The starting design is a 116-residue nanobody (VHH) that sits against a largely helical face of its target, a DUF2218 domain-containing protein from Acidisoma. All structures and binding outcomes described here are computed, and none has been measured.

Target sequence: MTETVLTIAAGAEARWPTAMPARYMGQLCKHFAHRLRVTLNEKDGSIDFDTGRCVLQAESDVLVMRVEAVSEAELPRLQRVVLSHLQRFAFREMTEADLAAIAWVKA

Starting binder sequence: QLQLVESGGGLVQAGGSLRLSCTASGSTDDMGWFRQGPGKEREFVAYIDWDGSDTYYADSVKGRFTISRDNAKNTLYLQMNSLKSEDTAVYYCAAEPSIESDEKVWGKGTRVTVSS

Residues are numbered sequentially along each chain, not by an antibody scheme. The target face is rich in arginine and histidine, and the binder meets it with acidic side chains. Binder Asp30 and Glu96 form salt bridges with target Arg88, while binder Asp54, Asp59, Glu100 and Asp102 pair with target Lys30, Arg92, Arg77 and Arg80, respectively. In the binder's third variable loop, Ile99 nestles among target His31, Phe32, His34, Arg35 and Leu36. Binder Tyr47, Trp50 and Tyr56 rest on target Arg88, His34 and Phe89, in that order. Each mutant is built from and compared with the template, the best design so far, which is initially the starting design.

The binder receives the replacement Trp50Gly, and the predicted outcome is a decline in binding. The tryptophan lies against target His34 and hydrogen-bonds to it, whereas glycine, having no side chain, keeps no steady contact. The indole ring therefore seems to be a useful partner for this histidine, and Trp50 stays.

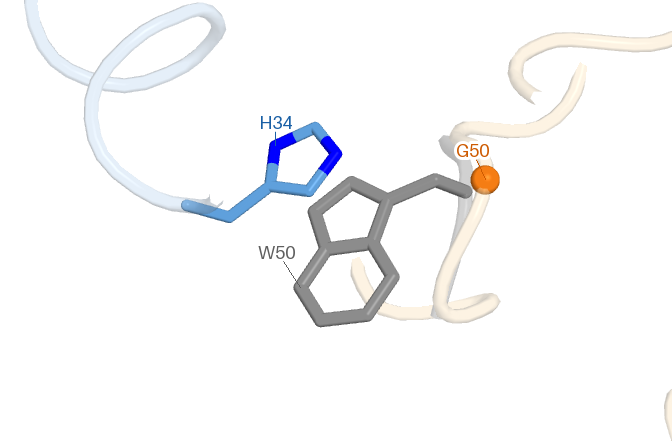
Trp50Gly beside target His34, with the old side chain in gray, the new residue in orange and the target in blue. In every panel, a dashed line is a polar contact in that particular model; the discussion ignores those that don't recur across predictions.

The predicted affinity of the Trp50Tyr, Tyr56Ile, Ile99Leu and Ser101Glu mutant comes out behind that of the template. The replacements alter the rings on target His34 and Phe89, reshape the side chain beside target His31 and Phe32, and put a charge where serine only grazes target Val81 and His85. The mutant cannot be placed reliably on the target, so its new contacts are unknown and no single replacement can be blamed.

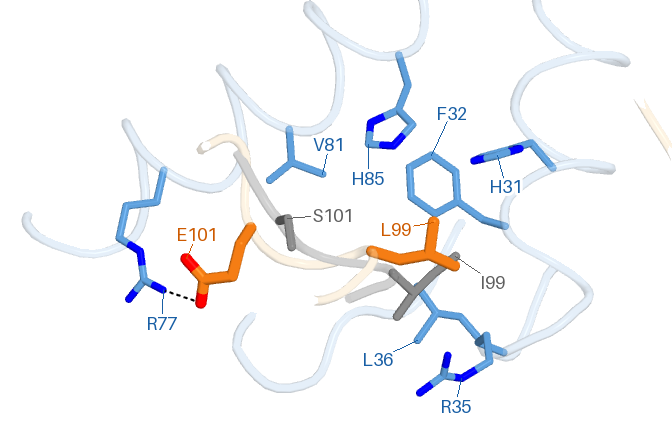
Ile99Leu and Ser101Glu with target His31, Phe32, Arg35, Val81 and His85.

As a result of Glu100Ala, computed affinity holds at about the same level. Alanine gives up the salt bridge to target Arg77 and the hydrogen bond to the backbone of target Asp50. It still touches target Phe49, and its own backbone still bonds to target Arg77. The glutamate's charged tip apparently adds little, perhaps because its interactions only repay the cost of shedding water. The template is unchanged.

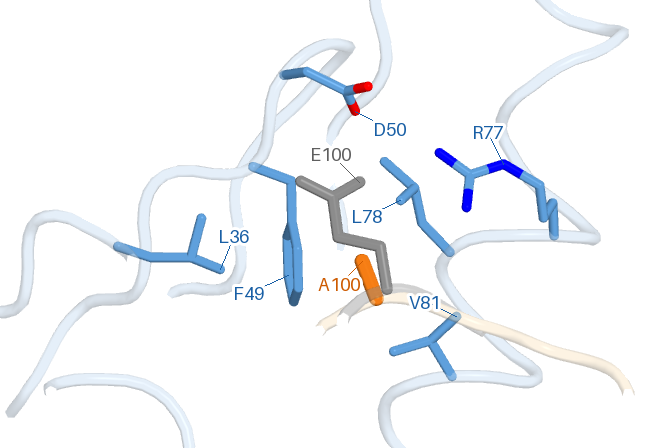
Glu100Ala with target Phe49, Asp50 and Arg77.

Under Tyr47Arg, Glu100Arg, Ser101Glu and Asp102Phe, predicted affinity goes down sharply, and no dependable binding geometry emerges. The mutant removes the acids paired with target Arg77 and Arg80 and introduces arginines at positions that face target Arg88 and Arg77. Charge repulsion is a plausible cause, although the replacements are not tested separately here.

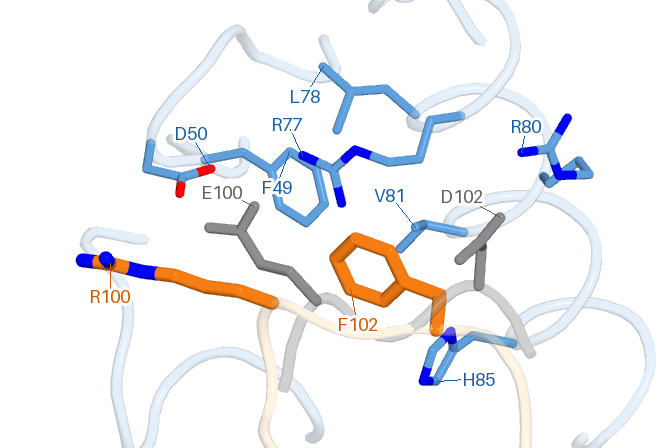
Glu100Arg and Asp102Phe with target Phe49, Asp50, Arg77 and Arg80.

Together, Tyr47Phe, Asp54Gly, Glu100Asp and Ser101Arg appear to improve modelled binding. Binder Phe47 keeps the contact with target Arg88, while Gly54 loses the salt bridge to target Lys30. The shorter Asp100 lies against target Leu36 and Phe49 and retains its backbone bond to target Arg77, but not the glutamate's salt bridge or its bond to target Asp50. Binder Arg101 now forms a salt bridge with that aspartate, despite lying near the positive target Arg77.

Elsewhere, binder Asp29 gains a salt bridge to target Arg35, binder Asp49 settles against target His31, and binder Ile99 leaves target Leu36. The new charge pairs may outweigh those lost, but the credit belongs to the set as a whole. This mutant becomes the template.

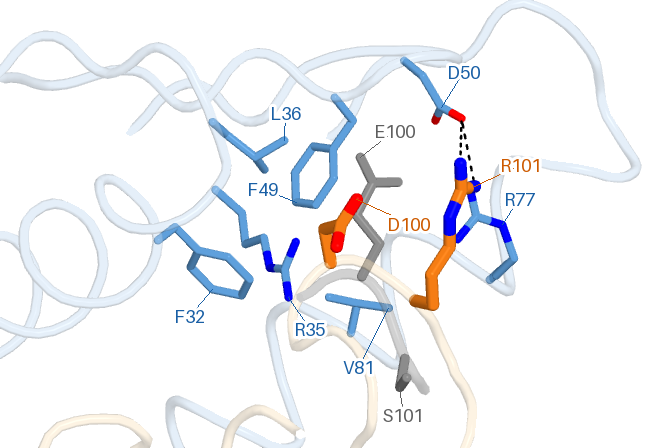
Glu100Asp and Ser101Arg with target Leu36, Phe49, Asp50 and Arg77.

The binder is next changed by Asp29Ala, Phe47Tyr, Arg101Ser and Lys104Glu, and the predicted outcome is a large decline in binding. Alanine cannot reproduce the polar links from binder Asp29 to target His34 and Arg35, nor can serine form the salt bridge to target Asp50. An acid at binder position 104 might suit nearby target Arg88 better than lysine does, but any such benefit seems overwhelmed. How the mutant sits is unresolved.

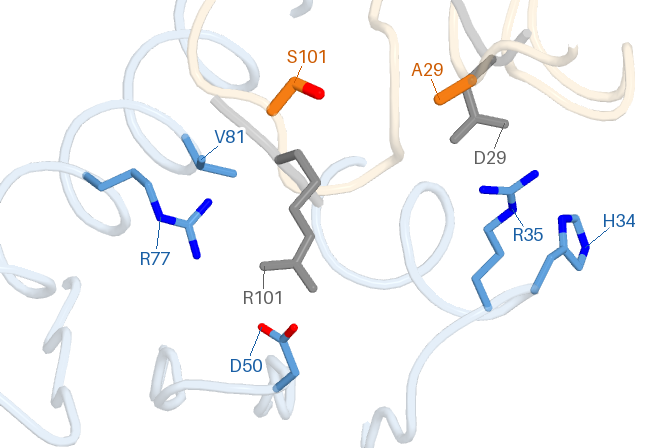
Arg101Ser and Asp29Ala with target His34, Arg35, Asp50 and Arg77.

Set against the template, the Phe47Leu, Trp50Tyr, Tyr56Phe and Ser98Phe mutant comes out far behind in computed affinity. The aromatic side chains covering target Arg88, His34 and Phe89 all change at once, and a bulky ring replaces a serine that just brushes target Arg35. A poorer fit of shapes is possible, but the modelled complex is too uncertain to show it.

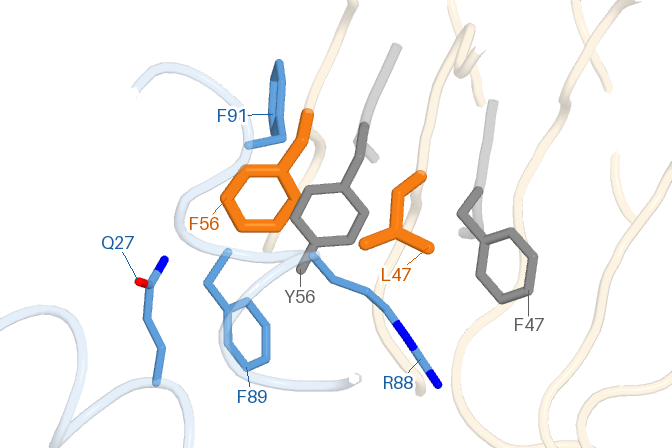
Tyr56Phe and Phe47Leu with target Arg88, Phe89 and Phe91.

As a result of Asp100Leu, predicted affinity decreases greatly. Leucine keeps the backbone bond to target Arg77 and the contact with target Leu36, but touches target Arg35 in place of Phe49. Binder Asp29 loses its hydrogen bond to target His34 as binder Trp50 gains one, and binder Asp102 parts from target Arg77. Since alanine is tolerated here in the starting design, leucine's branched, nonpolar bulk is a likelier cause than the missing charge alone.

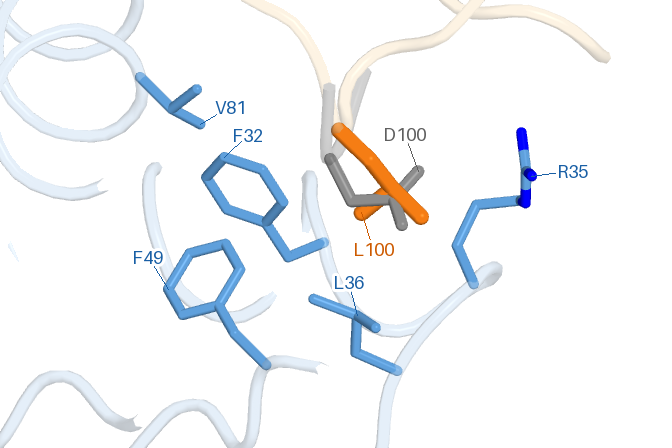
Asp100Leu with target Phe32, Arg35, Leu36 and Phe49.

Under Asp102Asn, expected affinity for the target goes down steeply. In the template, the aspartate lies against target Arg77 and Arg80 and forms a salt bridge with the latter. Asparagine is nearly the same size but neutral, which points to charge as the important feature, although the mutant yields no trustworthy structure to confirm this.

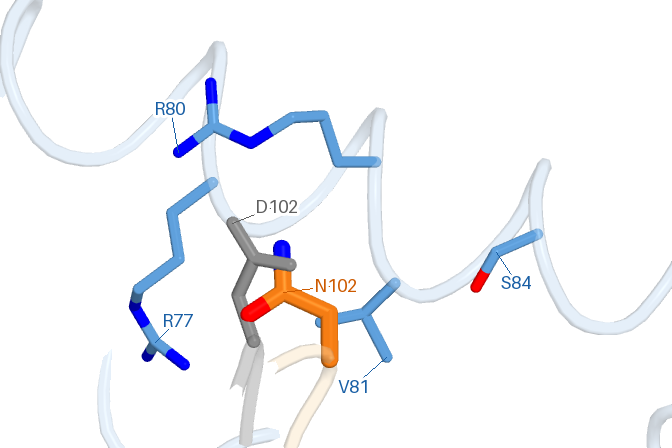
Asp102Asn laid onto the template's pose, with target Arg77, Arg80, Val81 and Ser84.

The combination of Asp29Ala, Asp30Asn, Trp50Leu and Arg101Ser appears to impair predicted binding severely. It removes the charges that pair with target Arg35, Arg88 and Asp50, along with the ring on target His34. The mutant finds no convincing orientation, and the loss cannot be apportioned among its replacements.

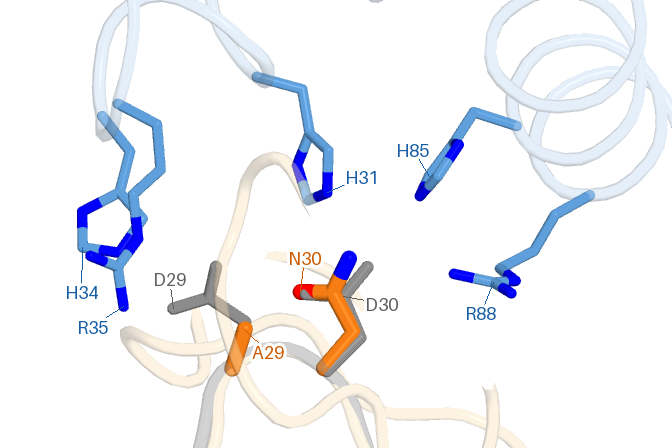
Asp30Asn and Asp29Ala laid onto the template's pose, with target His31, His34, Arg35 and Arg88.

A single change, Ser98Arg, is made to the binder, and the predicted outcome is an improvement in binding. Where serine scarcely reaches target Arg35, arginine lies against it. This brings like charges together, but arginines can stack through their flat guanidinium groups and touch along their aliphatic stems. The added contact presumably outweighs the repulsion, perhaps helped by binder Asp29, which pairs with the same target residue. Arg98 is carried forward in the new template.

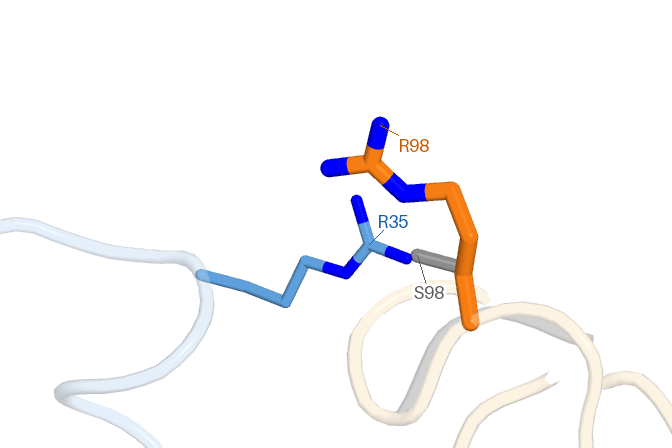
Ser98Arg beside target Arg35.

The computed affinity of the Asp29Tyr, Glu96Asp, Arg98Ser and Ile99Val mutant falls far behind that of the template. Target Arg35 is deprived of both its acidic partner and the neighbouring binder arginine. The acid that reaches target His85 and Arg88 is shortened, as is the nonpolar side chain beside target Phe32. Any of these could matter, and the mutant's own contacts cannot be assigned.

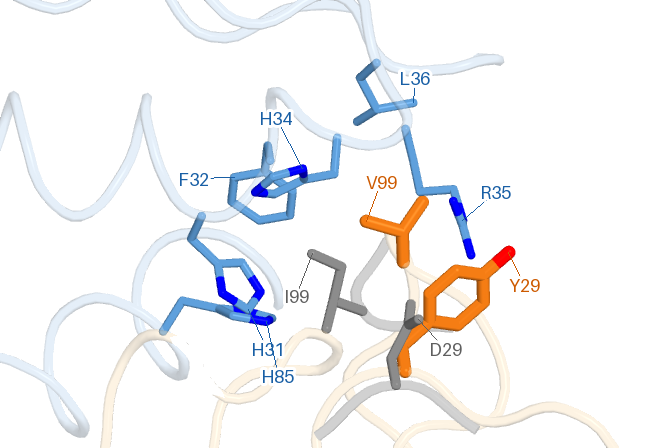
Ile99Val and Asp29Tyr with target His31, Phe32, His34 and Arg35.

As a result of Asp29Arg, Tyr56Ala, Arg98Tyr and Asp102Arg, predicted affinity decreases sharply, with no credible placement on the target. The acids facing target Arg35 and Arg80 become positive, the ring on target Arg88 and Phe89 disappears, and tyrosine replaces the arginine beside target Arg35. Unlike Ser98Arg, these new arginines come at the expense of salt bridges, which probably contributes to the loss.

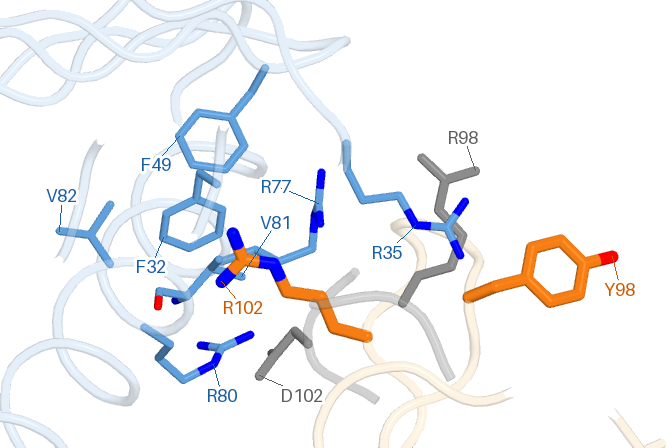
Asp102Arg and Arg98Tyr laid onto the template's pose, with target Arg35, Arg77 and Arg80.

Under Phe47Tyr, Glu96Asp, Arg98Ser and Ile99Val, modelled affinity goes down by a wide margin, and the binding geometry is uncertain. Binder positions 47 and 98 revert to their starting residues, undoing the favorable Ser98Arg, while positions 96 and 99 each lose a carbon. Although chemically conservative, those shortenings may leave the side chains unable to reach target His85 and Arg88 or to fill the space beside target Phe32.

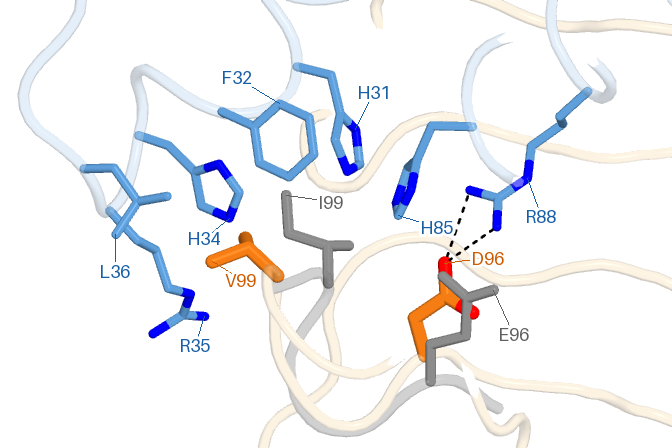
Ile99Val and Glu96Asp with target His31, Phe32, His85 and Arg88.

Applied to the present template, Trp50Gly appears to impair predicted binding greatly. Glycine makes only glancing contact with target His34, and binder Arg98 comes away from target Arg35. Binder Arg101 gains contact with target Arg77, but binder Asp100 now lies near the like-charged target Asp50. The penalty is larger than in the starting design, possibly because the tryptophan also helps hold the binder where Arg98 can engage.

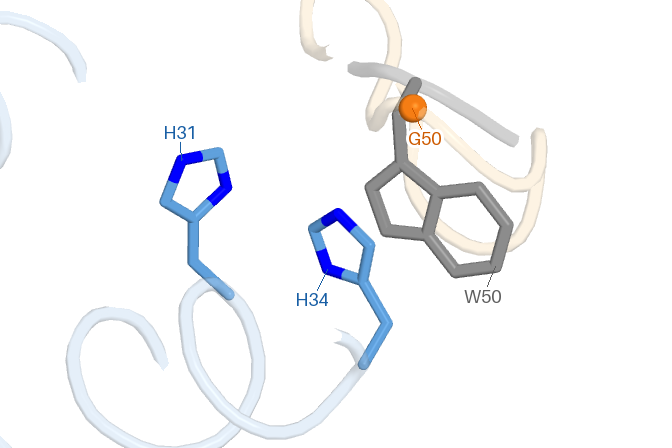
Trp50Gly with target His31 and His34.

The replacement Ile99Glu is introduced, and the computed outcome is a large decline in binding. Isoleucine fits among target His31, Phe32, His34 and Arg35, whereas the glutamate mutant has no well-defined bound position. Even on a basic face this spot seems to call for a nonpolar group, probably because a carboxylate is costly to bury.

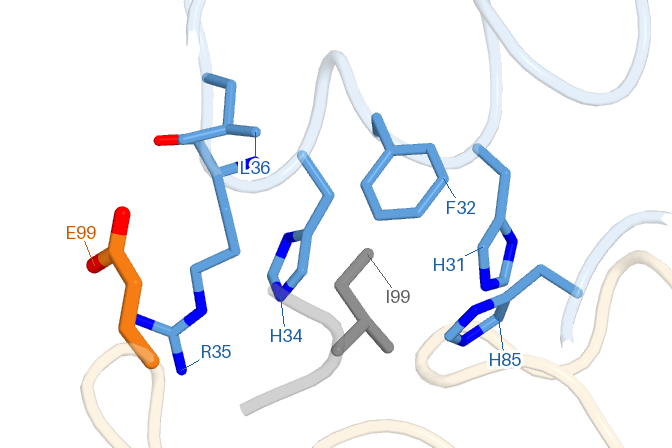
Ile99Glu laid onto the template's pose, with target His31, Phe32, His34 and Arg35.

The predicted affinity of the Asp102Gln mutant, set against the template, comes out behind. Glutamine still touches target Arg80 but loses the salt bridge and the contact with target Arg77. Binder Lys104 also ceases to lie near target Arg88. As with asparagine, the missing charge is the likely cause, though the contacts do not establish why glutamine costs less.

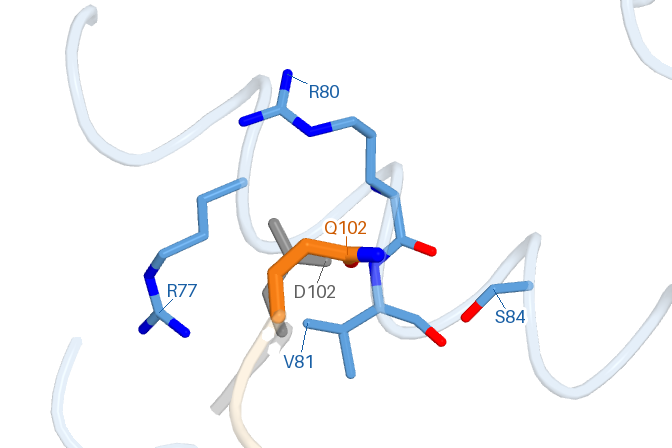
Asp102Gln with target Arg77, Arg80, Val81 and Ser84.

As a result of Trp50Gly, Glu96Asp, Ile99Val and Asp100Glu, expected affinity decreases steeply, and the complex cannot be modelled with confidence. The ring on target His34 is removed, the side chains facing target Arg88 and Phe32 shrink, and the acid on target Phe49 lengthens. Trp50Gly alone carries a large penalty in this template, so the result says little about the other replacements.

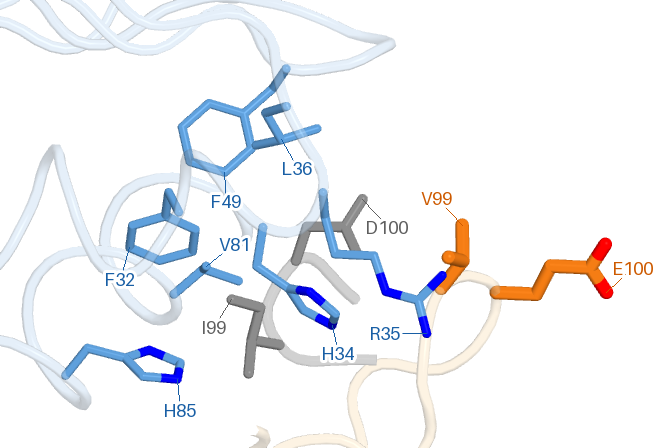
Asp100Glu and Ile99Val laid onto the template's pose, with target Phe32, Arg35, Leu36 and Phe49.

Under Asp102Arg, predicted affinity goes down sharply. A long, positive side chain replaces the small acid beside target Arg77 and Arg80, presumably turning attraction into repulsion. No reliable arrangement is obtained, but the result agrees with those of the neutral replacements at this position, and the template is kept.

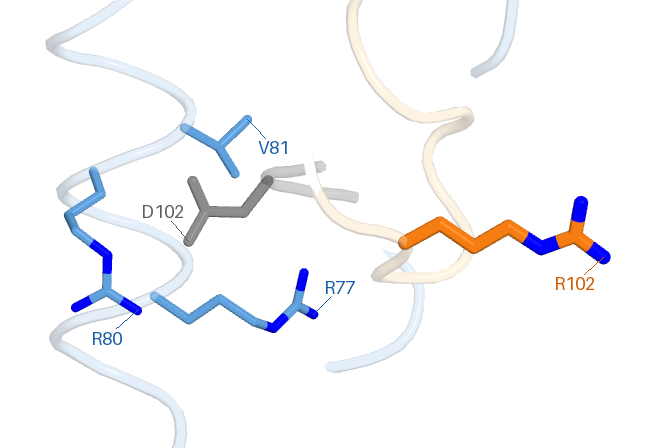
Asp102Arg laid onto the template's pose, with target Arg77, Arg80 and Val81.

The best design overall carries Tyr47Phe, Asp54Gly, Ser98Arg, Glu100Asp and Ser101Arg. It is predicted to bind far better than the starting design, and its interface is modelled with moderate confidence.

Final binder sequence: QLQLVESGGGLVQAGGSLRLSCTASGSTDDMGWFRQGPGKEREFVAFIDWDGSGTYYADSVKGRFTISRDNAKNTLYLQMNSLKSEDTAVYYCAAEPRIDRDEKVWGKGTRVTVSS

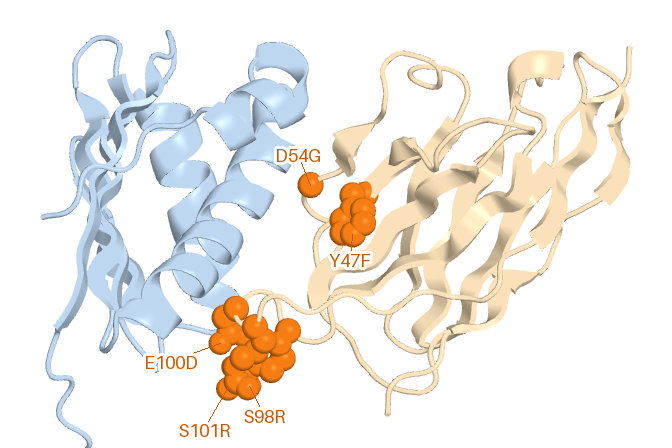
The whole final complex, with the target in pale blue, the binder in pale orange and side chains that differ from the start as orange spheres.

Against this target, the predictions favor a binder that combines acids facing the target's arginines with a few closely fitted nonpolar groups. Single replacements give the clearest support for a negative charge at binder position 102 beside target Arg80, a large ring at 50 on target His34, a nonpolar side chain such as isoleucine at 99 by target Phe32, and arginine at 98 along target Arg35. Binder position 100 bonds to target Arg77 through its backbone and accepts an acid or, in the starting design, alanine.

Support is less direct for binder Asp29, Asp30 and Glu96 opposite target Arg35 and Arg88, for rings at binder positions 47 and 56 over target Arg88 and Phe89, and for binder Arg101 opposite target Asp50, because these change only in groups. The predictions disfavor neutralizing or reversing the charge at binder position 102, and placing glycine at 50, glutamate at 99 or leucine at 100. Added positive charge fares well where it makes a new contact, and is best avoided where it displaces an acid paired with a target arginine.